Designing a nanobody against an aminopeptidase N-like domain

The surface this nanobody covers is a stretch of beta strands bordered by loops and a short helical segment, where small side chains lie among long, charged ones. It belongs to an aminopeptidase N-like N-terminal domain-containing protein from Pentapetalae. All structures and binding effects here are model predictions, and experiments might show otherwise.

Target sequence: MEQFKGQPRLPKFAVPKRYDLRLKPDLSACKFAGSVAVDLDIIAATKFIVLNAADLSLVTGSVSFANRGFSKVLEPSKIDLVEADEILVLEFSETLPIGIGVLRIGFEGTLNDKMKGFYRR

Starting nanobody: QVQLVESGGGLVQPGGSLRLSCAASGFTGFLYFMGWYRQAPGKQRELVARFFFPDDTYYADSVKGRFTISGDNAKNTVYLQMNSLKPEDTAVYYCNAFGRGFGPGSRAQDYWGQGTQVTVSS

In silico complex, binder last:
Amino acid sequence: MEQFKGQPRLPKFAVPKRYDLRLKPDLSACKFAGSVAVDLDIIAATKFIVLNAADLSLVTGSVSFANRGFSKVLEPSKIDLVEADEILVLEFSETLPIGIGVLRIGFEGTLNDKMKGFYRR
Amino acid sequence: QVQLVESGGGLVQPGGSLRLSCAASGFTGFLYFMGWYRQAPGKQRELVARFFFPDDTYYADSVKGRFTISGDNAKNTVYLQMNSLKPEDTAVYYCNAFGRGFGPGSRAQDYWGQGTQVTVSS
């Protein structure tokens, strides 16, 4: 966790390639719910995925990773949204398989928030 | 108020097929995924297949190539087509959904069906 703080760019172990976003407003509560599917290329052995993220409330049970050739869905053992650095750090209890996989993250927030969400620097 | 309504279980011979269905009746909100777990007597419940809305799928190795999960986004419904059934597929199959209802005080949570028995036996 601490090893990623203050870094001007993301580690190269897990490279985001594409973000697919779903959103639905809950107008009765002035909130929204959403999810993002992130295509990642796991280039080197790692237990971590690090993304640029800001102004999000994560839905813990919604975070998962699955490699295309992998038979199970992995969930992170630790999640840290580091506001000062605008990074999301996901730690897994297992080394992630090399290759292309999909990271899924659910989130929610209040309508009228000016949120950055997930982004590249 | 929200109920996962399952159907399609039963008794079938080895090599046969069954189709399970599950609808999240009464749900209004954002579904992250729905899927199927199974539990054989004396064993832990295991994930069989998951449908990530709107169109992505995941399968346990033990069922890849034999089982197919599909979803109907408009009906909050998933189906599990189970082909080439084996005696080791015998279990109670549970529908699961993870989602957030809309309205005040809502939160993301798991929903579970009552389970449907699948028995593969001569």

Numbering runs sequentially along each chain, without an antibody scheme. Each candidate makes substitutions in the best design so far, initially the starting nanobody.

Candidate 1. What do F30->Y and Y32->F in CDR1 do alongside R107->G in CDR3? Result: The set is predicted to be harmful. Y30 gains a hydrogen bond to target S35 but leaves target R22, while F32 loses its packing against target S35 and S62. Backbone hydrogen bonds from binder L31 and G103 also disappear. Position 107 makes no lasting contact in either form.

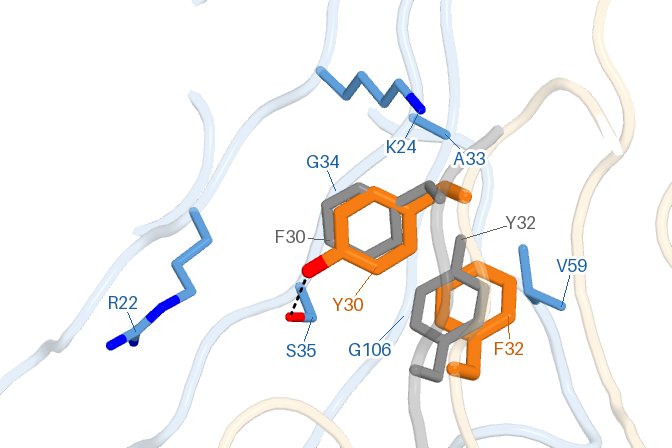
F30->Y and Y32->F, with old side chains gray, new ones orange, and target residues including R22, S35 and V59 blue. Dashes in these pictures mark polar contacts in a single prediction; the description keeps to bonds found in a majority of the models.

Candidate 2. How does F30->Y fare when paired with F33->W? Result: This pairing is predicted to be very harmful. Originally, F30 lies across target R22, K24 and A33 to S35, and F33 only grazes target G61. The altered binder cannot be placed reliably, so there are no new contacts to explain the loss.

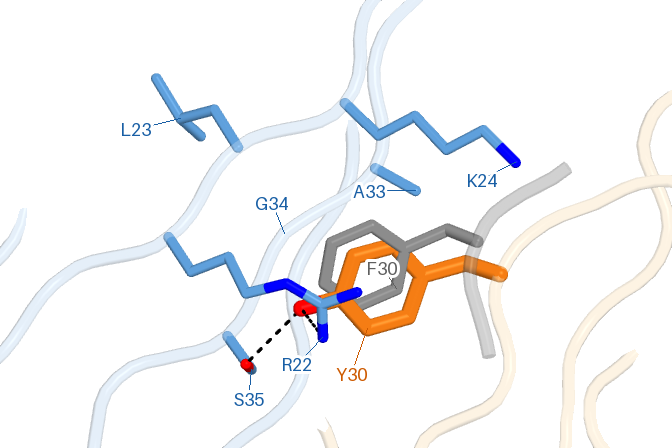
F30->Y beside target R22, K24 and A33 to S35.

Candidate 3. What follows from F30->T, Y32->W and R100->Y? Result: The predicted effect is very harmful, and no dependable binding position emerges. Threonine removes the ring lying on the target strands, tryptophan adds bulk near target V59 and G106, and tyrosine gives up a salt bridge to target E108. Their separate effects are unknown.

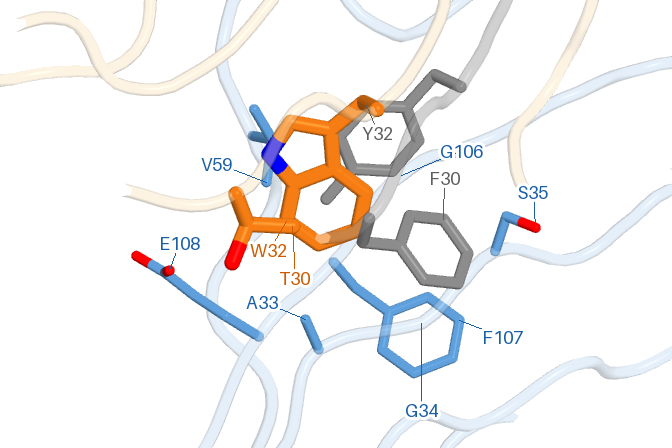
Y32->W and F30->T near target A33 to S35, V59 and G106.

Candidate 4. What if CDR3 takes F98->Y, F102->W and P104->L? Result: Together they are predicted to be harmful. Y98 keeps the packing on target V59, G61 and S62, W102 adds target A33 to its neighbours, and L104 only skims the surface. With the old packing preserved, the contacts do not explain the decline.

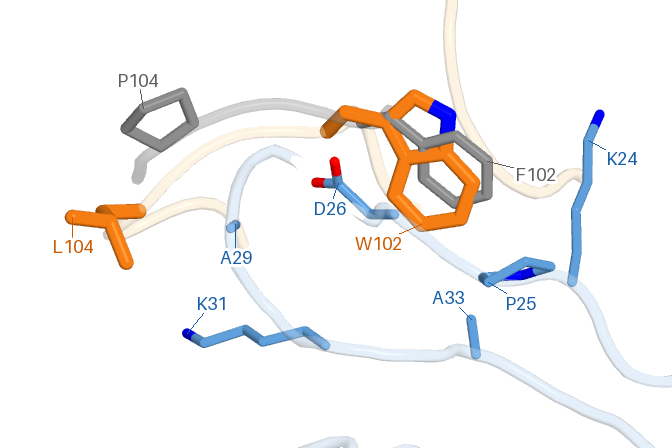
F102->W and P104->L with target K24 to D26, A29, K31 and A33.

Candidate 5. How does the binder respond to L31->M, F33->L and F102->L? Result: These substitutions are predicted to be very harmful, leaving its placement uncertain. F102 rests on target K24, P25 and D26 in the starting design, and leucine may cover that patch less well than a flat ring. The CDR1 changes could also be responsible.

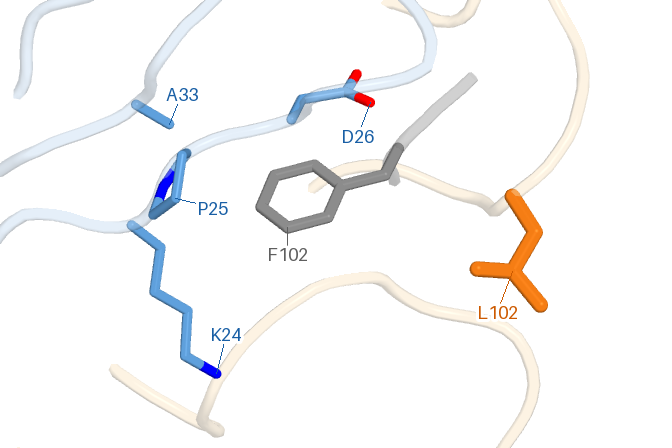
F102->L, overlaid on the earlier design's pose, with target K24 to D26 and A33.

Candidate 6. What comes of two larger rings, F33->W and F52->W? Result: The pair is predicted to be harmless but brings no clear gain, so the starting design stays. In CDR2, W52 keeps the contact with target R104 and also reaches target V73. W33, like the phenylalanine it replaces, merely brushes target G61.

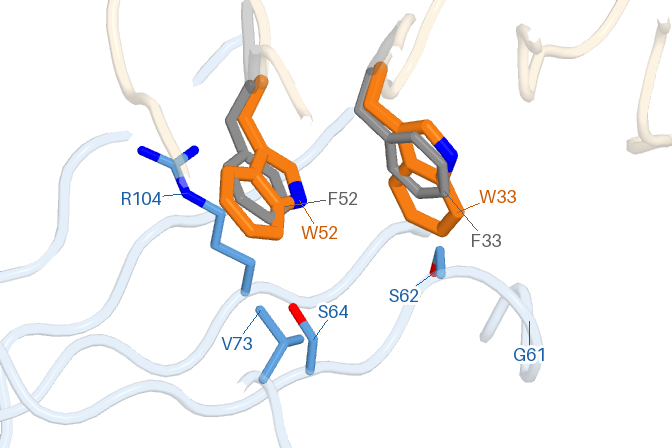
F52->W and F33->W with target G61, S62, S64, V73 and R104.

Candidate 7. Where do F30->Y, F98->N and R100->V lead? Result: The combination is predicted to be helpful and becomes the best design so far. V100 packs on target A33 and V59. Arginine's salt bridge to target E108 is lost, but so is its closeness to the positive target K31, which may relieve repulsion. The smaller N98 retains only target S62, and Y30 hydrogen-bonds to target S35. Binder Y32, though unchanged, gains hydrogen bonds to the backbone of target G34 and F107. No single substitution can claim the gain.

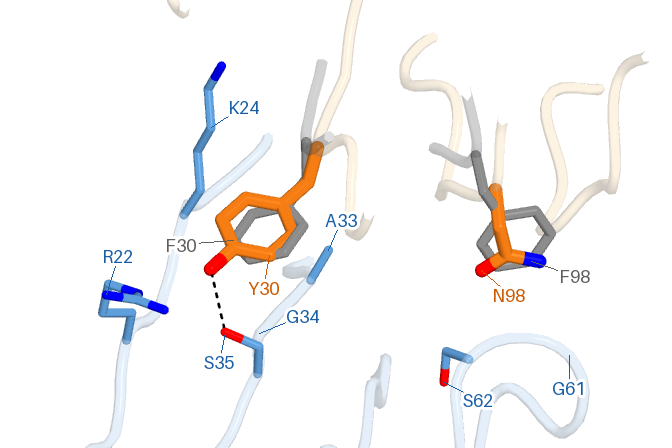
F30->Y and F98->N among target residues including K24, S35, G61 and S62.

Candidate 8. On this new background, what do Y58->F and N98->S do? Result: They are predicted to be very harmful. Beforehand, Y58 lies against the target loop from S71 to V73, and N98 against target S62. Afterwards the binder has no reliable placement. The lost hydroxyl or amide may matter, although packing alone does not account for so large an effect.

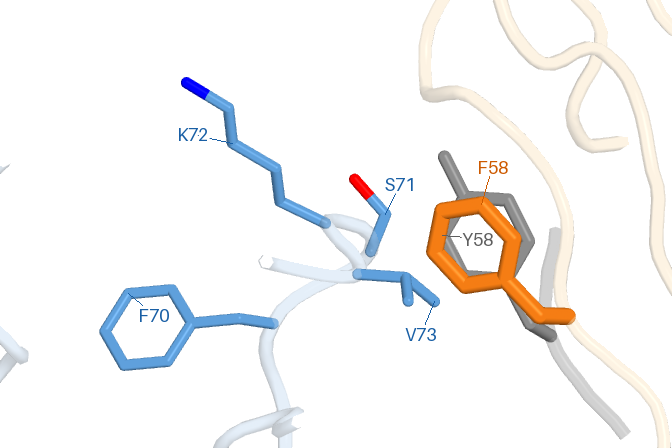
Y58->F beside target F70 to V73.

Candidate 9. What happens with three tyrosines, D56->Y, G103->Y and A108->Y? Result: The trio is predicted to be harmful. Y56 still touches target R104 but cannot form aspartate's salt bridge, and position 103 loses its backbone hydrogen bond to target D26. Y108 adds packing on target G61, apparently too little to offset the losses.

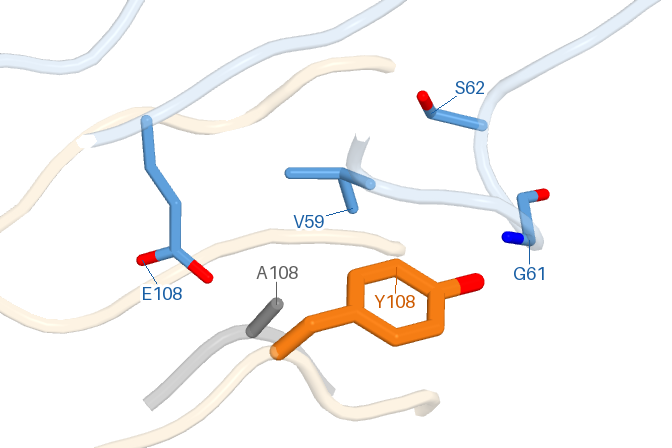
A108->Y with target V59, G61, S62 and E108.

Candidate 10. How do R50->F, F53->Y and Y59->W in CDR2 affect the design? Result: A very harmful effect is predicted, with no trustworthy arrangement of the complex. Binder F53 and Y59 have little contact to lose, whereas R50 forms a salt bridge with target E75. Removing that charge is a plausible cause, though it is not tested alone.

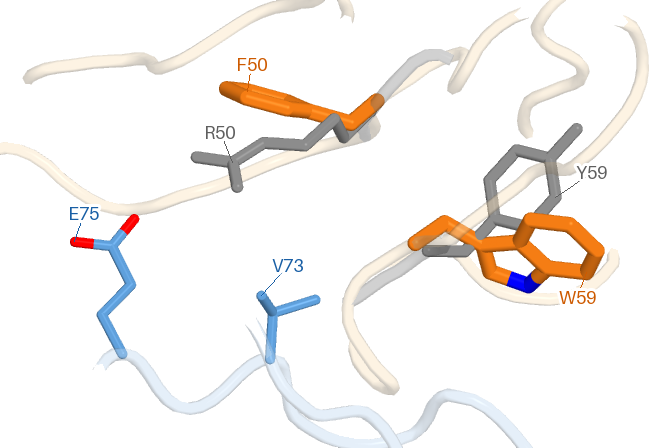
R50->F and Y59->W, overlaid on the earlier design's pose, with target V73 and E75.

Candidate 11. What about Y32->F, F52->L and Y58->D? Result: This set is predicted to be very harmful, and where the binder would sit is unclear. It removes the hydroxyl at 32, the ring against target R104 and the ring against target S71 to V73. Losing both CDR2 rings may leave that side of the interface poorly supported.

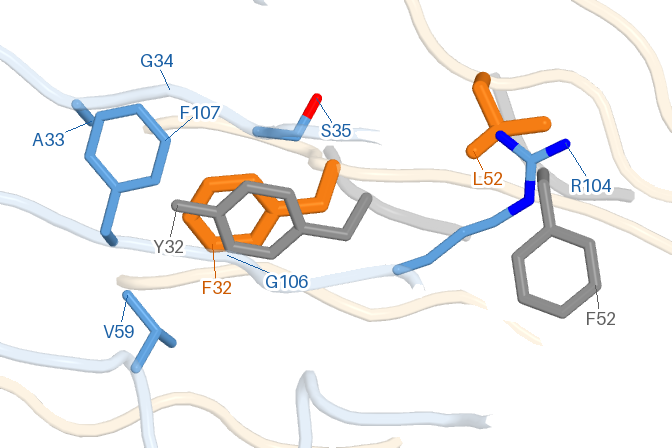
Y32->F and F52->L with target residues including G34, V59, R104 and F107.

Candidate 12. What do two glutamines, P54->Q and N98->Q, bring? Result: They are predicted to be harmful. Q54 keeps proline's contact with target R22 and hydrogen-bonds to target S35, while Q98 bonds to the backbone of target G61. However, the binder shifts, and its Y32 loses the bonds to target G34 and F107. The new polar contacts may come at the expense of overall fit.

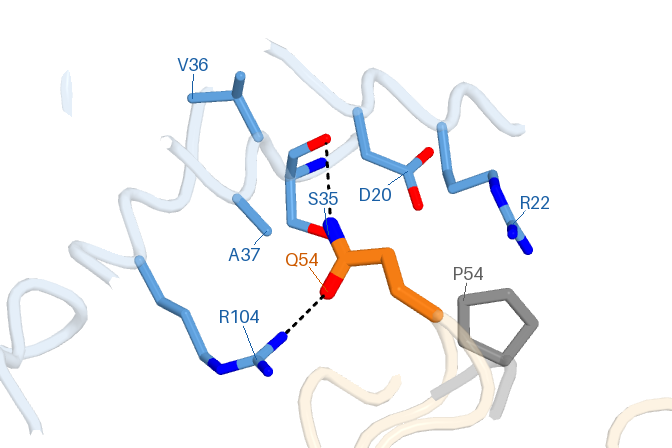
P54->Q, with the old binder overlaid on the new pose, near target D20, R22 and S35.

Candidate 13. How do Y32->F and R107->G behave in the best design so far? Result: Here they are predicted to be helpful, and both are carried forward. F32 gives up tyrosine's hydrogen bonds yet stays packed on target S35, V59, S62 and G106. G107 hardly meets the target, but may let CDR3 settle differently: binder V100 and F102 gain contacts with target E108 and K31 respectively, while some other CDR3 contacts lapse. This design differs from candidate 1 only by F98->N and R100->V, so that pair accounts for their different outcomes.

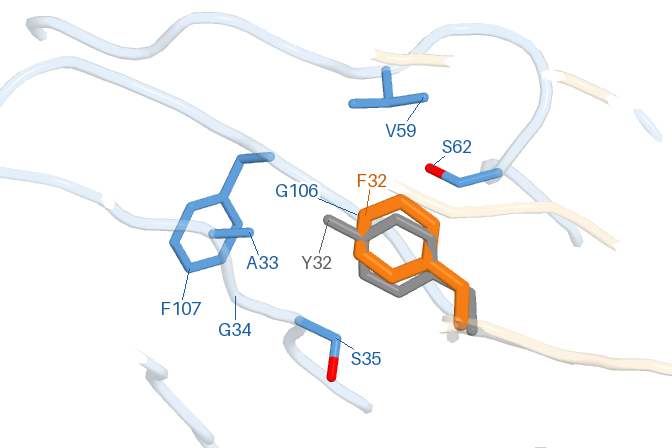
Y32->F among target residues including S35, V59, S62 and G106.

Candidate 14. What is the effect of smaller side chains, F32->V and F33->S? Result: The change is predicted to be very harmful. V32 only grazes the target where the ring packs broadly, and S33 makes no lasting contact. The binder moves, and its Y30 loses the hydrogen bond to target S35. Valine is probably too short to fill the space by target V59 and G106, though losing F33 may also unsettle CDR1.

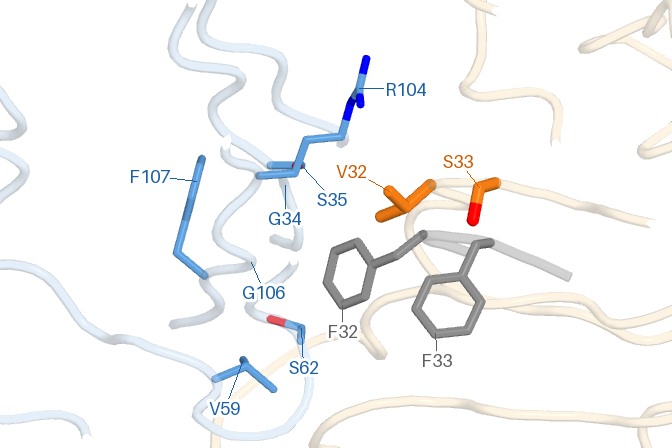
F32->V and F33->S with target residues including S35, V59, R104 and G106.

Candidate 15. What does F52->W do together with Y59->R? Result: The pair is predicted to be helpful and is kept. W52 spans target V73 and R104, where phenylalanine reaches only R104, and its broad ring should suit both a hydrophobic and a cationic neighbour. R59, like tyrosine, just brushes target S71. Because the same tryptophan contacts bring no gain in candidate 6, they cannot take sole credit.

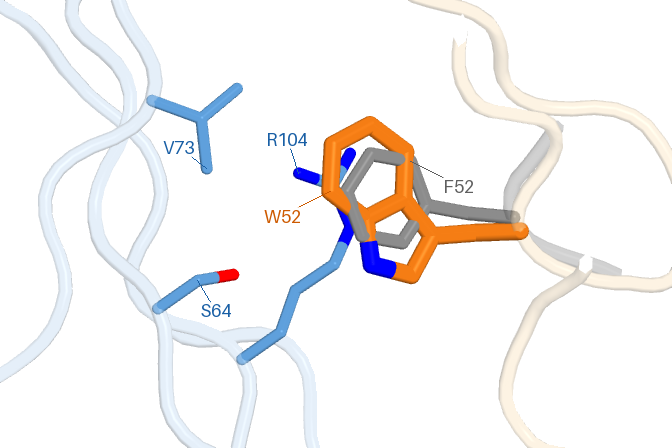
F52->W with target S64, V73 and R104.

Candidate 15 is the best design overall, carrying F30->Y, Y32->F, F52->W, Y59->R, F98->N, R100->V and R107->G. It is predicted to be far better than the start, with moderate confidence in its modelled interface.

Final sequence: QVQLVESGGGLVQPGGSLRLSCAASGFTGYLFFMGWYRQAPGKQRELVARFWFPDDTYRADSVKGRFTISGDNAKNTVYLQMNSLKPEDTAVYYCNANGVGFGPGSGAQDYWGQGTQVTVSS

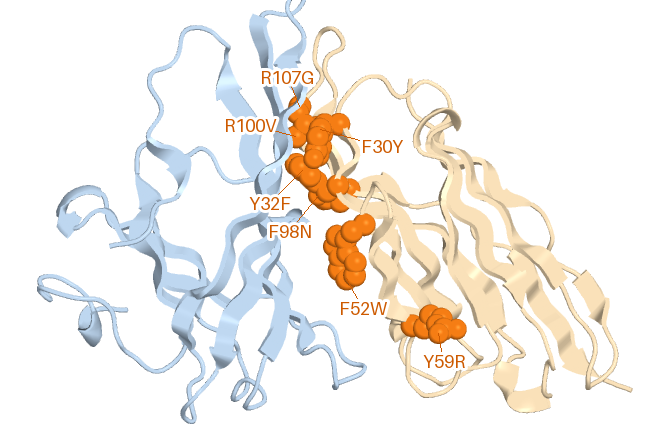
The final complex, with the target pale blue, the binder pale orange and side chains that differ from the start as orange spheres.

What does this target want from a binder? The predictions favor aromatic rings over its small surface residues: binder Y30 across target A33 to S35, and binder F32 against target V59, S62 and G106. They also favor rings around that centre, with binder W52 on target V73 and R104, binder Y58 on target S71 to V73, and binder F102 by target K24, D26 and K31.

The favored designs retain complementary charges, pairing binder R50 with target E75 and binder D56 with target R104. In CDR3, the predictions prefer the compact, uncharged pair N98 and V100 to phenylalanine and arginine.

They disfavor combinations that replace interface rings with smaller, non-aromatic side chains, remove either CDR2 salt bridge, or add bulk to CDR3. Since every candidate changes several residues, these preferences are best read in context, and an extra contact is no guarantee of better predicted binding.